# Fitting an antibody to the helices and strand edge of thioredoxin

The surface of thioredoxin covered by this antibody has two characters. One part is greasy, where a strand lies beside a helix, and the other is an acidic stretch running into the last helix. The binder is an antibody Fv, made of a heavy and a light variable domain.

Target sequence: MSTHEITLENFGATVEQDGIVLLDFWAGWCGPCRQFAPVFDKAAQAHPDITFGKIDTEAQQQLAGSLGIRSIPTLMAFRDGVLVFNQPGALPAAQFEQLIDAVEGLDMDEVRAEIAKSESDQASS

Starting binder: VH: QVQLKQSGAELVRPGASVKLSCKASGYTFNSRSINWLKKRPGQGLEWIARIKTSDGSAYYNENFKDKATLTAEKSSSNVYMQLSSLTSEDSAVYFCARVVFDPTNPLFTGLAVWGTGTTVTVSS VL: DIVMTQSQKFMSTSGGDRVSITCKTSQNFIFFAAWFQQKPGQSPKLLIYSTSKRYTGVSDRFTGSGSGTEFIFTISYAQSEDLADYFCHQYTRNYSTFGAGTKLELK

A model of the two together, with the target as the first chain:
């Protein structure tokens, strides 16, 4: 099994796990989504250590809405429970692999330290 | 006050080695990587290497992997760069710089905190 | 393998004019560009990061834009203190690259 169906019920547990989670927000009427699907599926086969999830925005309207999805396709990346990428649009295969490599290269201690500093700055103002 | 203080100017002979220092203050030392960069007059900045201060692992520009060696000393909050086998082409200003992440999109970073630079002059 | 290309090595201003500097990336993608200012004898200063976000304390005369492989840095009303070198920059996982720079000079 290369990709997982993501729903309102399993979203939290999926994105909170350690490691990398990649999410593809799609719908059946969306031509660009259909063009991206084989790129996403092929990457899932090449990266068995990464969780690849698909969110059907027609079936999961409440979830997509609560996440602020305004256009499809949209890609999200989580690492160790932290949202590290959220952009509308699809990527060609080579660029999608570069995204994966960039997420793998993050130093999550440094990322968490920066997020914590940002939250402290907001609280003190 | 986040600061990177660099060691003073160096006048060195060809063939020698030099060790430059960059002392960090005003933040948790092992929470951010430190980069080293080279600037020669009339040329752009060249990235030399980055050291992850938490574990000492370093990543080098291929053009500098036989020239530069980075180390970190947690007890003193220092990062060092040793340059070996110096030639006139190594005469430059060398900067250390710390990354900052965009907290809303951590794949996007910048080099926001810079040291003052260390001038190395290789005499002929 | 990412190359950052600034096609203009020099640009001139009479003061008060709009200055735009373009940076193009090579065949690999970048997620964003950063822009630095450097004056002689000084450390570089970060002006723009994440393509269009101004760093703390940076004048709103400085803007950044672009996407894909082309990024643009603009000074909307050039002043004498803006005479400097300007570099585009990209930082990825383990690698940092800079453009060769554009020197803004007085006409």
């Amino acid at each position: 099994m290369s990709t997982h169906e993501i729903t309102l019920e399993n979203f939290g547990a999926t994105v909170e796990q350690d490691g990398i989670v990649l999410l593809d927000f799609w719908a059946g009427w969306c031509g660009p989504c259909r063009q991206f699907a084989p790129v996403f599926d092929k990457a899932a086969q090449a990266h068995p250590d990464i969780t690849f999830g698909k969110i059907d925005t027609e079936a999961q309207q409440q979830l997509a809405g609560s996440l602020g999805i305004r256009s499809i396709p949209t890609l999200m990346a989580f690492r160790d429970g932290v949202l590290v990428f959220n952009q509308p649009g699809a990527l060609p295969a080579a660029q999608f692999e570069q995204l994966i490599d960039a997420v793998e290269g993050l130093d999550m201690d440094e990322v968490r330290a920066e997020i914590a500093k940002s939250e402290s700055d907001q609280a003190s103002s | 006050q986040v600061q990177l203080k660099q060691s003073g100017a160096e006048l060195v002979r060809p063939g020698a080695s030099v060790k430059l220092s960059c002392k960090a203050s005003g933040y948790t030392f092992n929470s951010r990587s430190i980069n080293w960069l080279k600037k020669r007059p009339g040329q752009g900045l060249e990235w030399i290497a980055r050291i992850k201060t938490s574990d000492g692992s370093a990543y080098y520009n291929e053009n500098f992997k036989d020239k530069a060696t980075l180390t970190a000393e947690k007890s003193s909050s220092n990062v060092y760069m040793q340059l070996s086998s110096l030639t006139s082409e190594d005469s430059a200003v060398y900067f250390c710089a710390r990354v900052v992440f965009d907290p809303t999109n951590p794949l996007f970073t910048g080099l926001a905190v810079w040291g003052t630079g260390t001038t190395v002059t290789v005499s002929s | 393998d990412i190359v950052m290309t600034q096609s203009q090595k020099f640009m001139s201003t009479s003061g008060g004019d709009r200055v735009s500097i373009t940076c193009k990336t090579s065949q690999n993608f970048i997620f964003f560009a950063a822009w630095f200012q450097q004056k002689p004898g000084q450390s570089p200063k970060l002006l723009i990061y994440s393509t269009s976000k101004r760093y703390t304390g940076v004048s709103d005369r400085f803007t950044g834009s672009g996407s894909g492989t082309e990024f643009i840095f603009t000074i909307s009303y050039a002043q004498s203190e803006d005479l400097a070198d300007y570099f585009c920059h990209q930082y990825t996982r383990n690698y940092s690259t800079f453009g060769a720079g554009t020197k803004l000079e007085l006409k």

All structures and effects described here came from computational prediction, and none was measured. Binder residues carry H: for the heavy chain or L: for the light chain, while target residues have no prefix. Numbering is sequential along each chain rather than following an antibody scheme.

At the start, the heavy chain's third binding loop, CDR-H3, lay across V84, F85 and their hydrophobic neighbours. CDR-H1 and CDR-H2 faced the acidic D107, E110 and E114, and the light chain reached F85, L99 and D101. Each mutant was built on, and compared with, the best design so far, called the reference.

## The rim of the interface

The H:R32K/H:N105I mutant was predicted to leave the binder less able to bind thioredoxin. H:R32, in CDR-H1, had rested against A113 and formed a salt bridge with E114, while H:N105, in CDR-H3, had grazed V84, F85 and Q87. The mutant could not be placed reliably, so its contacts were unknown and the loss could not be assigned to either change.

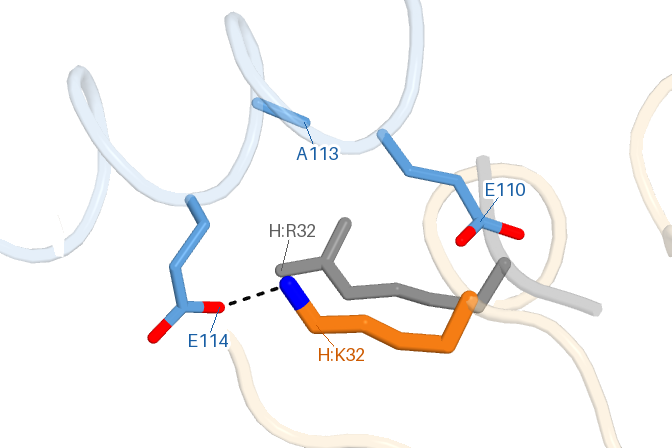
H:R32K beside E110, A113 and E114, with the old side chain in gray, the new one in orange and target residues in blue. Dashes in these pictures mark polar contacts in a single prediction; the text counts only contacts that most of the models share.

H:S54K/L:F29Q outperformed the reference in predicted binding and took its place. In CDR-H2, a serine with no lasting contact became a lysine that formed a salt bridge with D109, a natural match for this acidic stretch. In CDR-L1, the phenylalanine had only brushed Q98, and the glutamine brushed Q95 and Q98. Nearby, L:N28 settled against Q95 and L:F31 lost touch with L99. The new charge pair was a plausible cause of the gain, though neither change was tested alone.

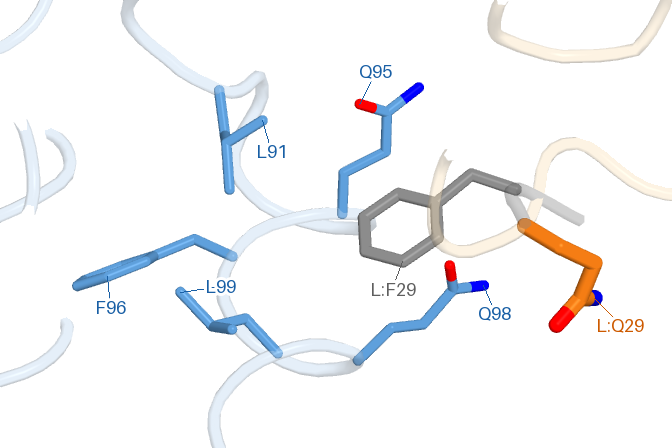
L:F29Q with L91, Q95, Q98 and L99 of the target.

With H:S31M/L:N28Q, modelled binding held about steady, and the reference stayed. H:S31, in CDR-H1, had skimmed E110 and A113, and methionine skimmed only E110. L:N28 had hydrogen-bonded to Q95 and, through its backbone, to Q98, whereas the longer glutamine kept just a faint touch on Q95. L:I30 also came away from Q98. These rim contacts apparently could be given up at little cost.

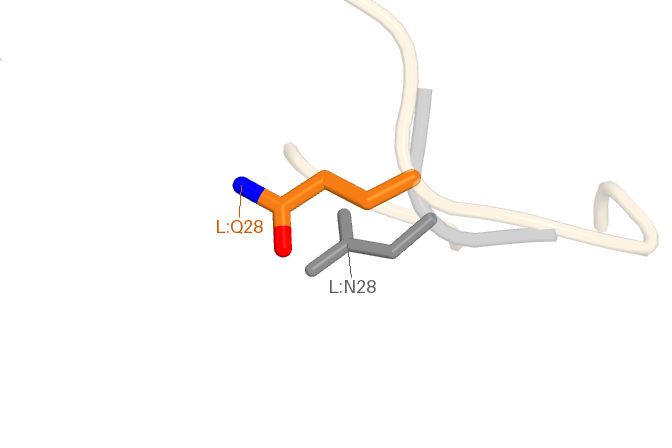
L:N28Q, with the old binder laid onto the new pose and no target residue near enough to draw.

## The hydrophobic patch and the last helix

The binder bearing H:L107G was expected to stick far less well than the reference. This CDR-H3 leucine had nestled among F85, A102, V103 and L106, with its backbone hydrogen-bonded to that of V84. No dependable complex emerged with glycine. Removing the side chain probably emptied the hydrophobic patch and loosened the loop.

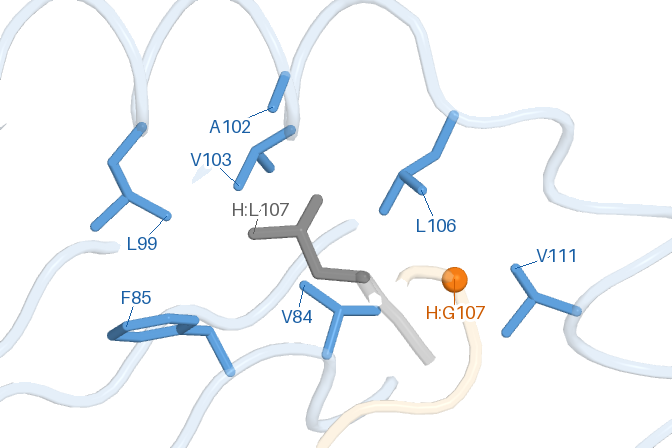
H:L107G among V84, F85, A102, V103 and L106.

H:R32K on its own was predicted to weaken the binder. The arginine had lain against A113 and paired with E114, and the lysine mutant's position on the target was uncertain. Keeping the positive charge was therefore not enough. Lysine lacks arginine's broad, flat end, which may have suited this helix surface better.

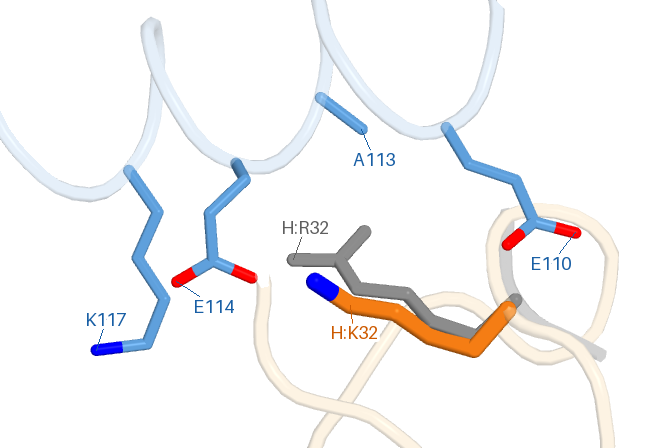
H:R32K laid onto the earlier design's pose, near E110, A113, E114 and K117.

H:R32Y/H:P106G fell far short of the reference in computed binding. The changes replaced the arginine at E114 and a CDR-H3 proline that had sat against V84 and V111. Without a trustworthy model of the complex, this pair could not show whether one change or both did the damage.

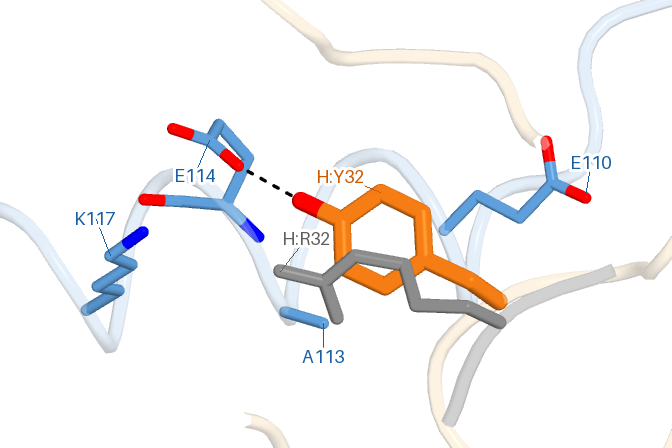
H:R32Y near E110, A113, E114 and K117.

For H:S33G/H:F101Q, binding stayed about level in the model, and the changes were not kept. In CDR-H1, glycine preserved the backbone hydrogen bond from H:S33 to E110 but lost the side-chain one. In CDR-H3, glutamine covered E110, V111 and E114 as phenylalanine had, and added a hydrogen bond to the backbone of V111. H:R50 also gained a salt bridge with D107. Gains and losses may have cancelled.

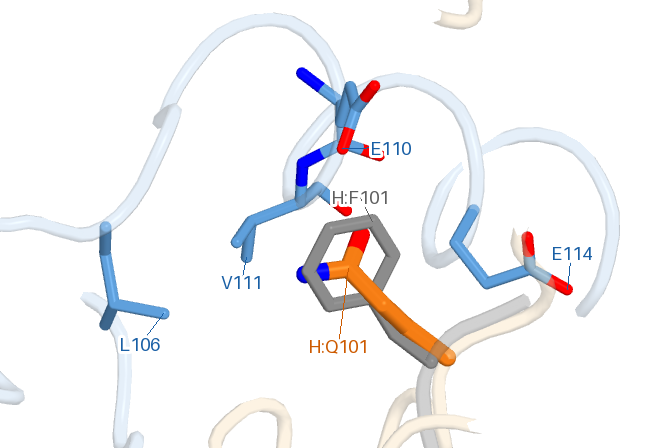
H:F101Q with L106, E110, V111 and E114.

The binder carrying H:F101Y was predicted to stick far better and became the reference. Tyrosine kept the ring against E110, V111 and E114, while adding a hydrogen bond to E110 and a backbone hydrogen bond to E114. Chemically, the only addition was a hydroxyl. It likely suited a site that offers both a greasy surface for a ring and a carboxylate for a hydrogen-bond donor.

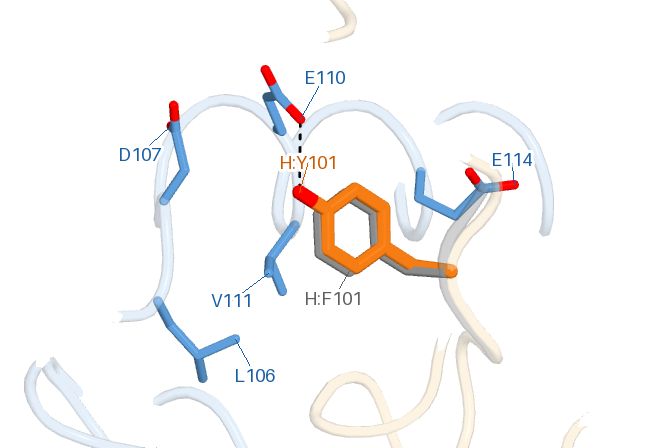
H:F101Y with D107, E110, V111 and E114.

H:Y101F/L:F32Y was predicted to leave the binder far less able to bind. Phenylalanine at H:101 still covered the same residues, but the hydrogen bonds to E110 and E114 disappeared. L:F32, in CDR-L1, had made no stable contact, and tyrosine there only grazed Q87. Given the preceding mutant, the missing hydroxyl at H:101 was the likely cause, although the light-chain change may have contributed.

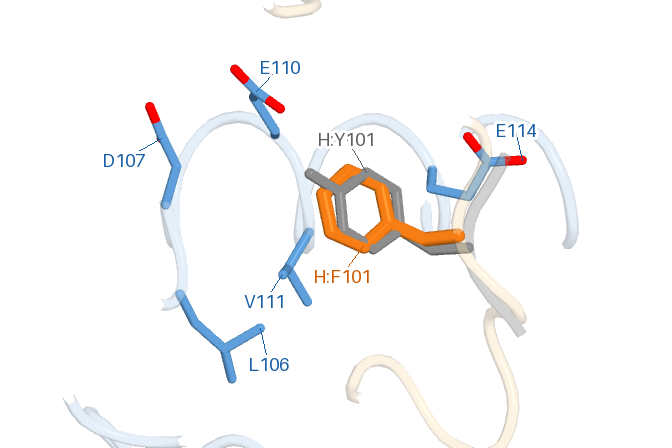
H:Y101F with D107, E110, V111 and E114.

H:S33D/H:F108L trailed the reference by a wide margin in modelled binding. H:S33 had held E110 through both backbone and side chain, and H:F108, in CDR-H3, had leaned on Q87. The mutant found no convincing placement. An aspartate next to E110 would be expected to repel it, but losing the aromatic ring at H:108 could also have mattered.

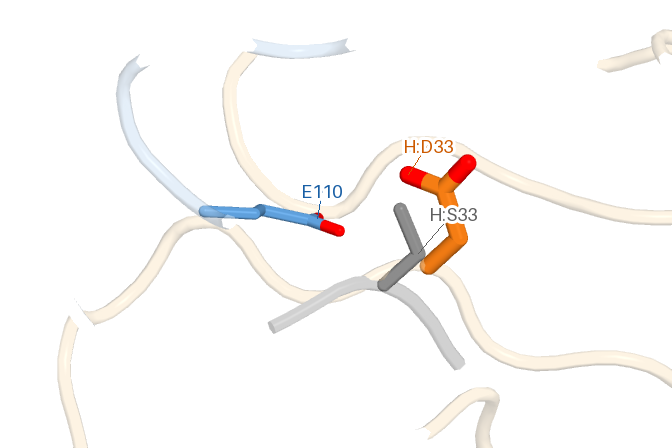
H:S33D beside E110.

## CDR-H3 and CDR-L1 around the strand edge

With H:L107K, binding dropped steeply, according to the model. Leucine had bonded to the V84 backbone and filled the space among F85, A102, V103 and L106, while lysine gave no reliable structure. Despite the target's many acids, this spot is hydrophobic, and burying a charge there was probably costly.

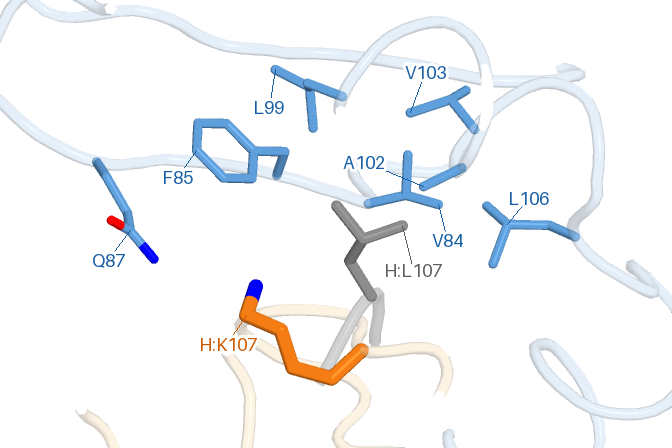
H:L107K among V84, F85, L99, A102, V103 and L106.

The binder with H:P106G alone was expected to hold on far more weakly. The proline's contacts with V84 and V111 gave way to an unsettled pose. Proline supplies a small nonpolar surface and restrains the backbone, so glycine may have cost both a contact and the shape that presented H:L107. This change could by itself account for the earlier H:R32Y/H:P106G result, leaving the effect of that tyrosine unknown.

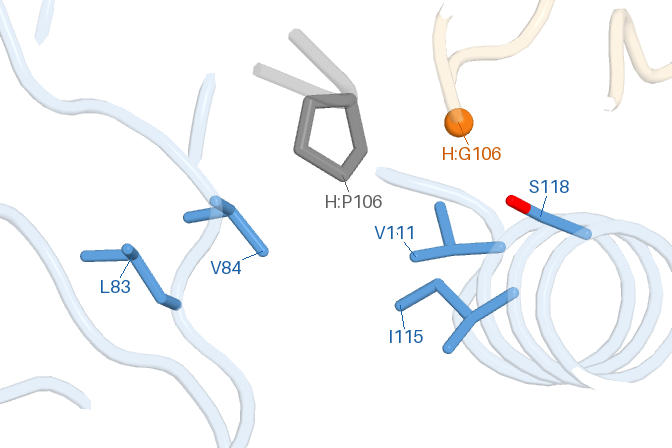
H:P106G laid onto the earlier design's pose, near L83, V84, V111, I115 and S118.

L:F31W was predicted to leave the binder about as able to bind as before, and was not adopted. In this reference the CDR-L1 phenylalanine had no persistent target contact, and tryptophan made none either. The larger ring seemed to find nothing to grip.

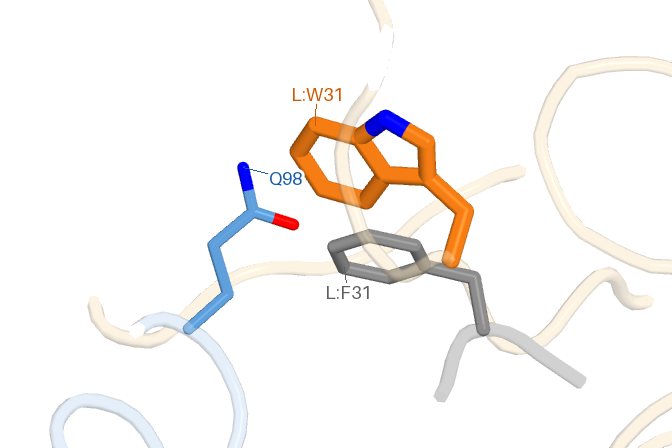
L:F31W near Q98.

H:L107E came in far below the reference in predicted binding. Leucine's fit against F85, A102, V103 and L106 was again replaced by an uncertain pose. Glycine and both kinds of charge had now fared badly, suggesting that the site needed nonpolar bulk.

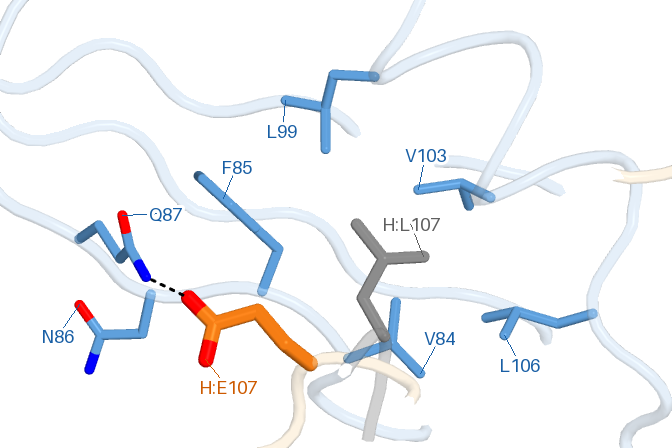
H:L107E among V84, F85, L99, V103 and L106.

With H:R32Y/L:I30Y, modelled binding rose, making this the new reference. Tyrosine at H:32 still lay against E114 but exchanged the salt bridge for a hydrogen bond, so a positive charge was not essential there. In CDR-L1, L:I30 had touched Q98 and L99, whereas tyrosine rested on Q95. H:N105 also gained a hydrogen bond to Q87, and L:F31 met F85 and L99. The benefit could have come from either tyrosine or from this wider adjustment.

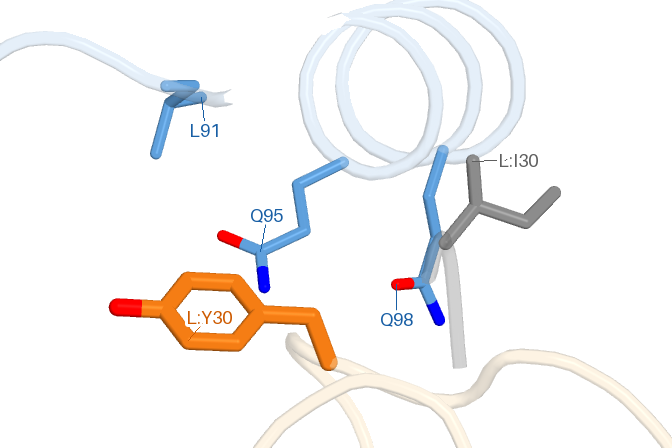
L:I30Y with L91, Q95 and Q98, with the old binder laid onto the new pose.

The binder bearing H:N105V was predicted to stick much less well. By this stage the asparagine lay against F85 and hydrogen-bonded to Q87 and the backbone of N86. Valine kept the F85 contact but lost the hydrogen bonds, and H:P103 slipped away from S118. The strand edge apparently needed a polar partner, which would also fit the earlier loss with the mutant containing H:N105I.

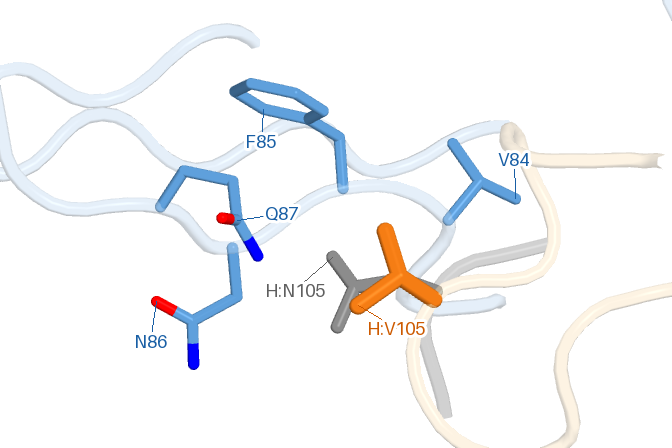
H:N105V with V84, F85, N86 and Q87.

H:V99R/H:T104L/L:F31L outperformed the reference in computed binding and was kept. Neither CDR-H3 position had been in steady contact before. The new arginine just reached the acidic E114, and H:L104 stayed clear of the target. At L:31, leucine retained F85 but gave up L91 and L99. Elsewhere, H:P103 gained I115 and H:K52 lost its salt bridge with D107. These contacts did not clearly explain the improvement.

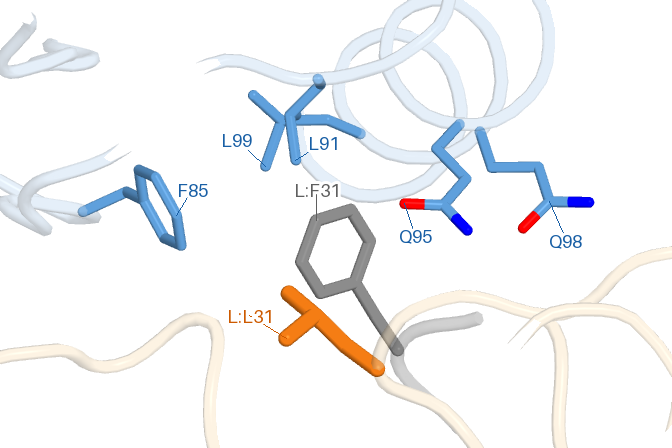
L:F31L with F85, L91, Q95, Q98 and L99.

## What this surface wants

That last mutant was the best design overall, with a confidently modelled interface and far better predicted binding than the start. It carried H:R32Y/H:S54K/H:V99R/H:F101Y/H:T104L and L:F29Q/L:I30Y/L:F31L.

Final binder: VH: QVQLKQSGAELVRPGASVKLSCKASGYTFNSYSINWLKKRPGQGLEWIARIKTKDGSAYYNENFKDKATLTAEKSSSNVYMQLSSLTSEDSAVYFCARRVYDPLNPLFTGLAVWGTGTTVTVSS VL: DIVMTQSQKFMSTSGGDRVSITCKTSQNQYLFAAWFQQKPGQSPKLLIYSTSKRYTGVSDRFTGSGSGTEFIFTISYAQSEDLADYFCHQYTRNYSTFGAGTKLELK

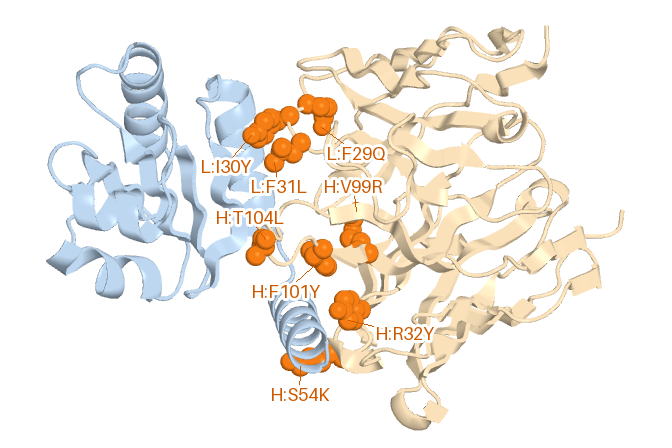
The whole final complex, with the target in pale blue, the binder in pale orange and the side chains that differ from the start as orange spheres.

The predictions favored a CDR-H3 that matched each part of the surface in turn: leucine at H:107 in the patch around F85, proline at H:106 against V84 and V111, and asparagine at H:105 bonding to the strand edge. Tyrosine at H:101, combining a ring with a hydrogen bond to E110, gave the clearest gain from a single change.

Along the acidic stretch, they favored hydrogen-bond donors and well-placed positive charges: tyrosine or arginine at H:32, serine at H:33 and lysine at H:54, though much of that evidence came from combined changes. The light-chain rim appeared more tolerant, particularly at L:28 and L:31.

The models argued against glycine at H:106 or H:107, either charge at H:107, a greasy replacement for H:N105, lysine at H:32 and, less certainly, an acid at H:33 facing E110.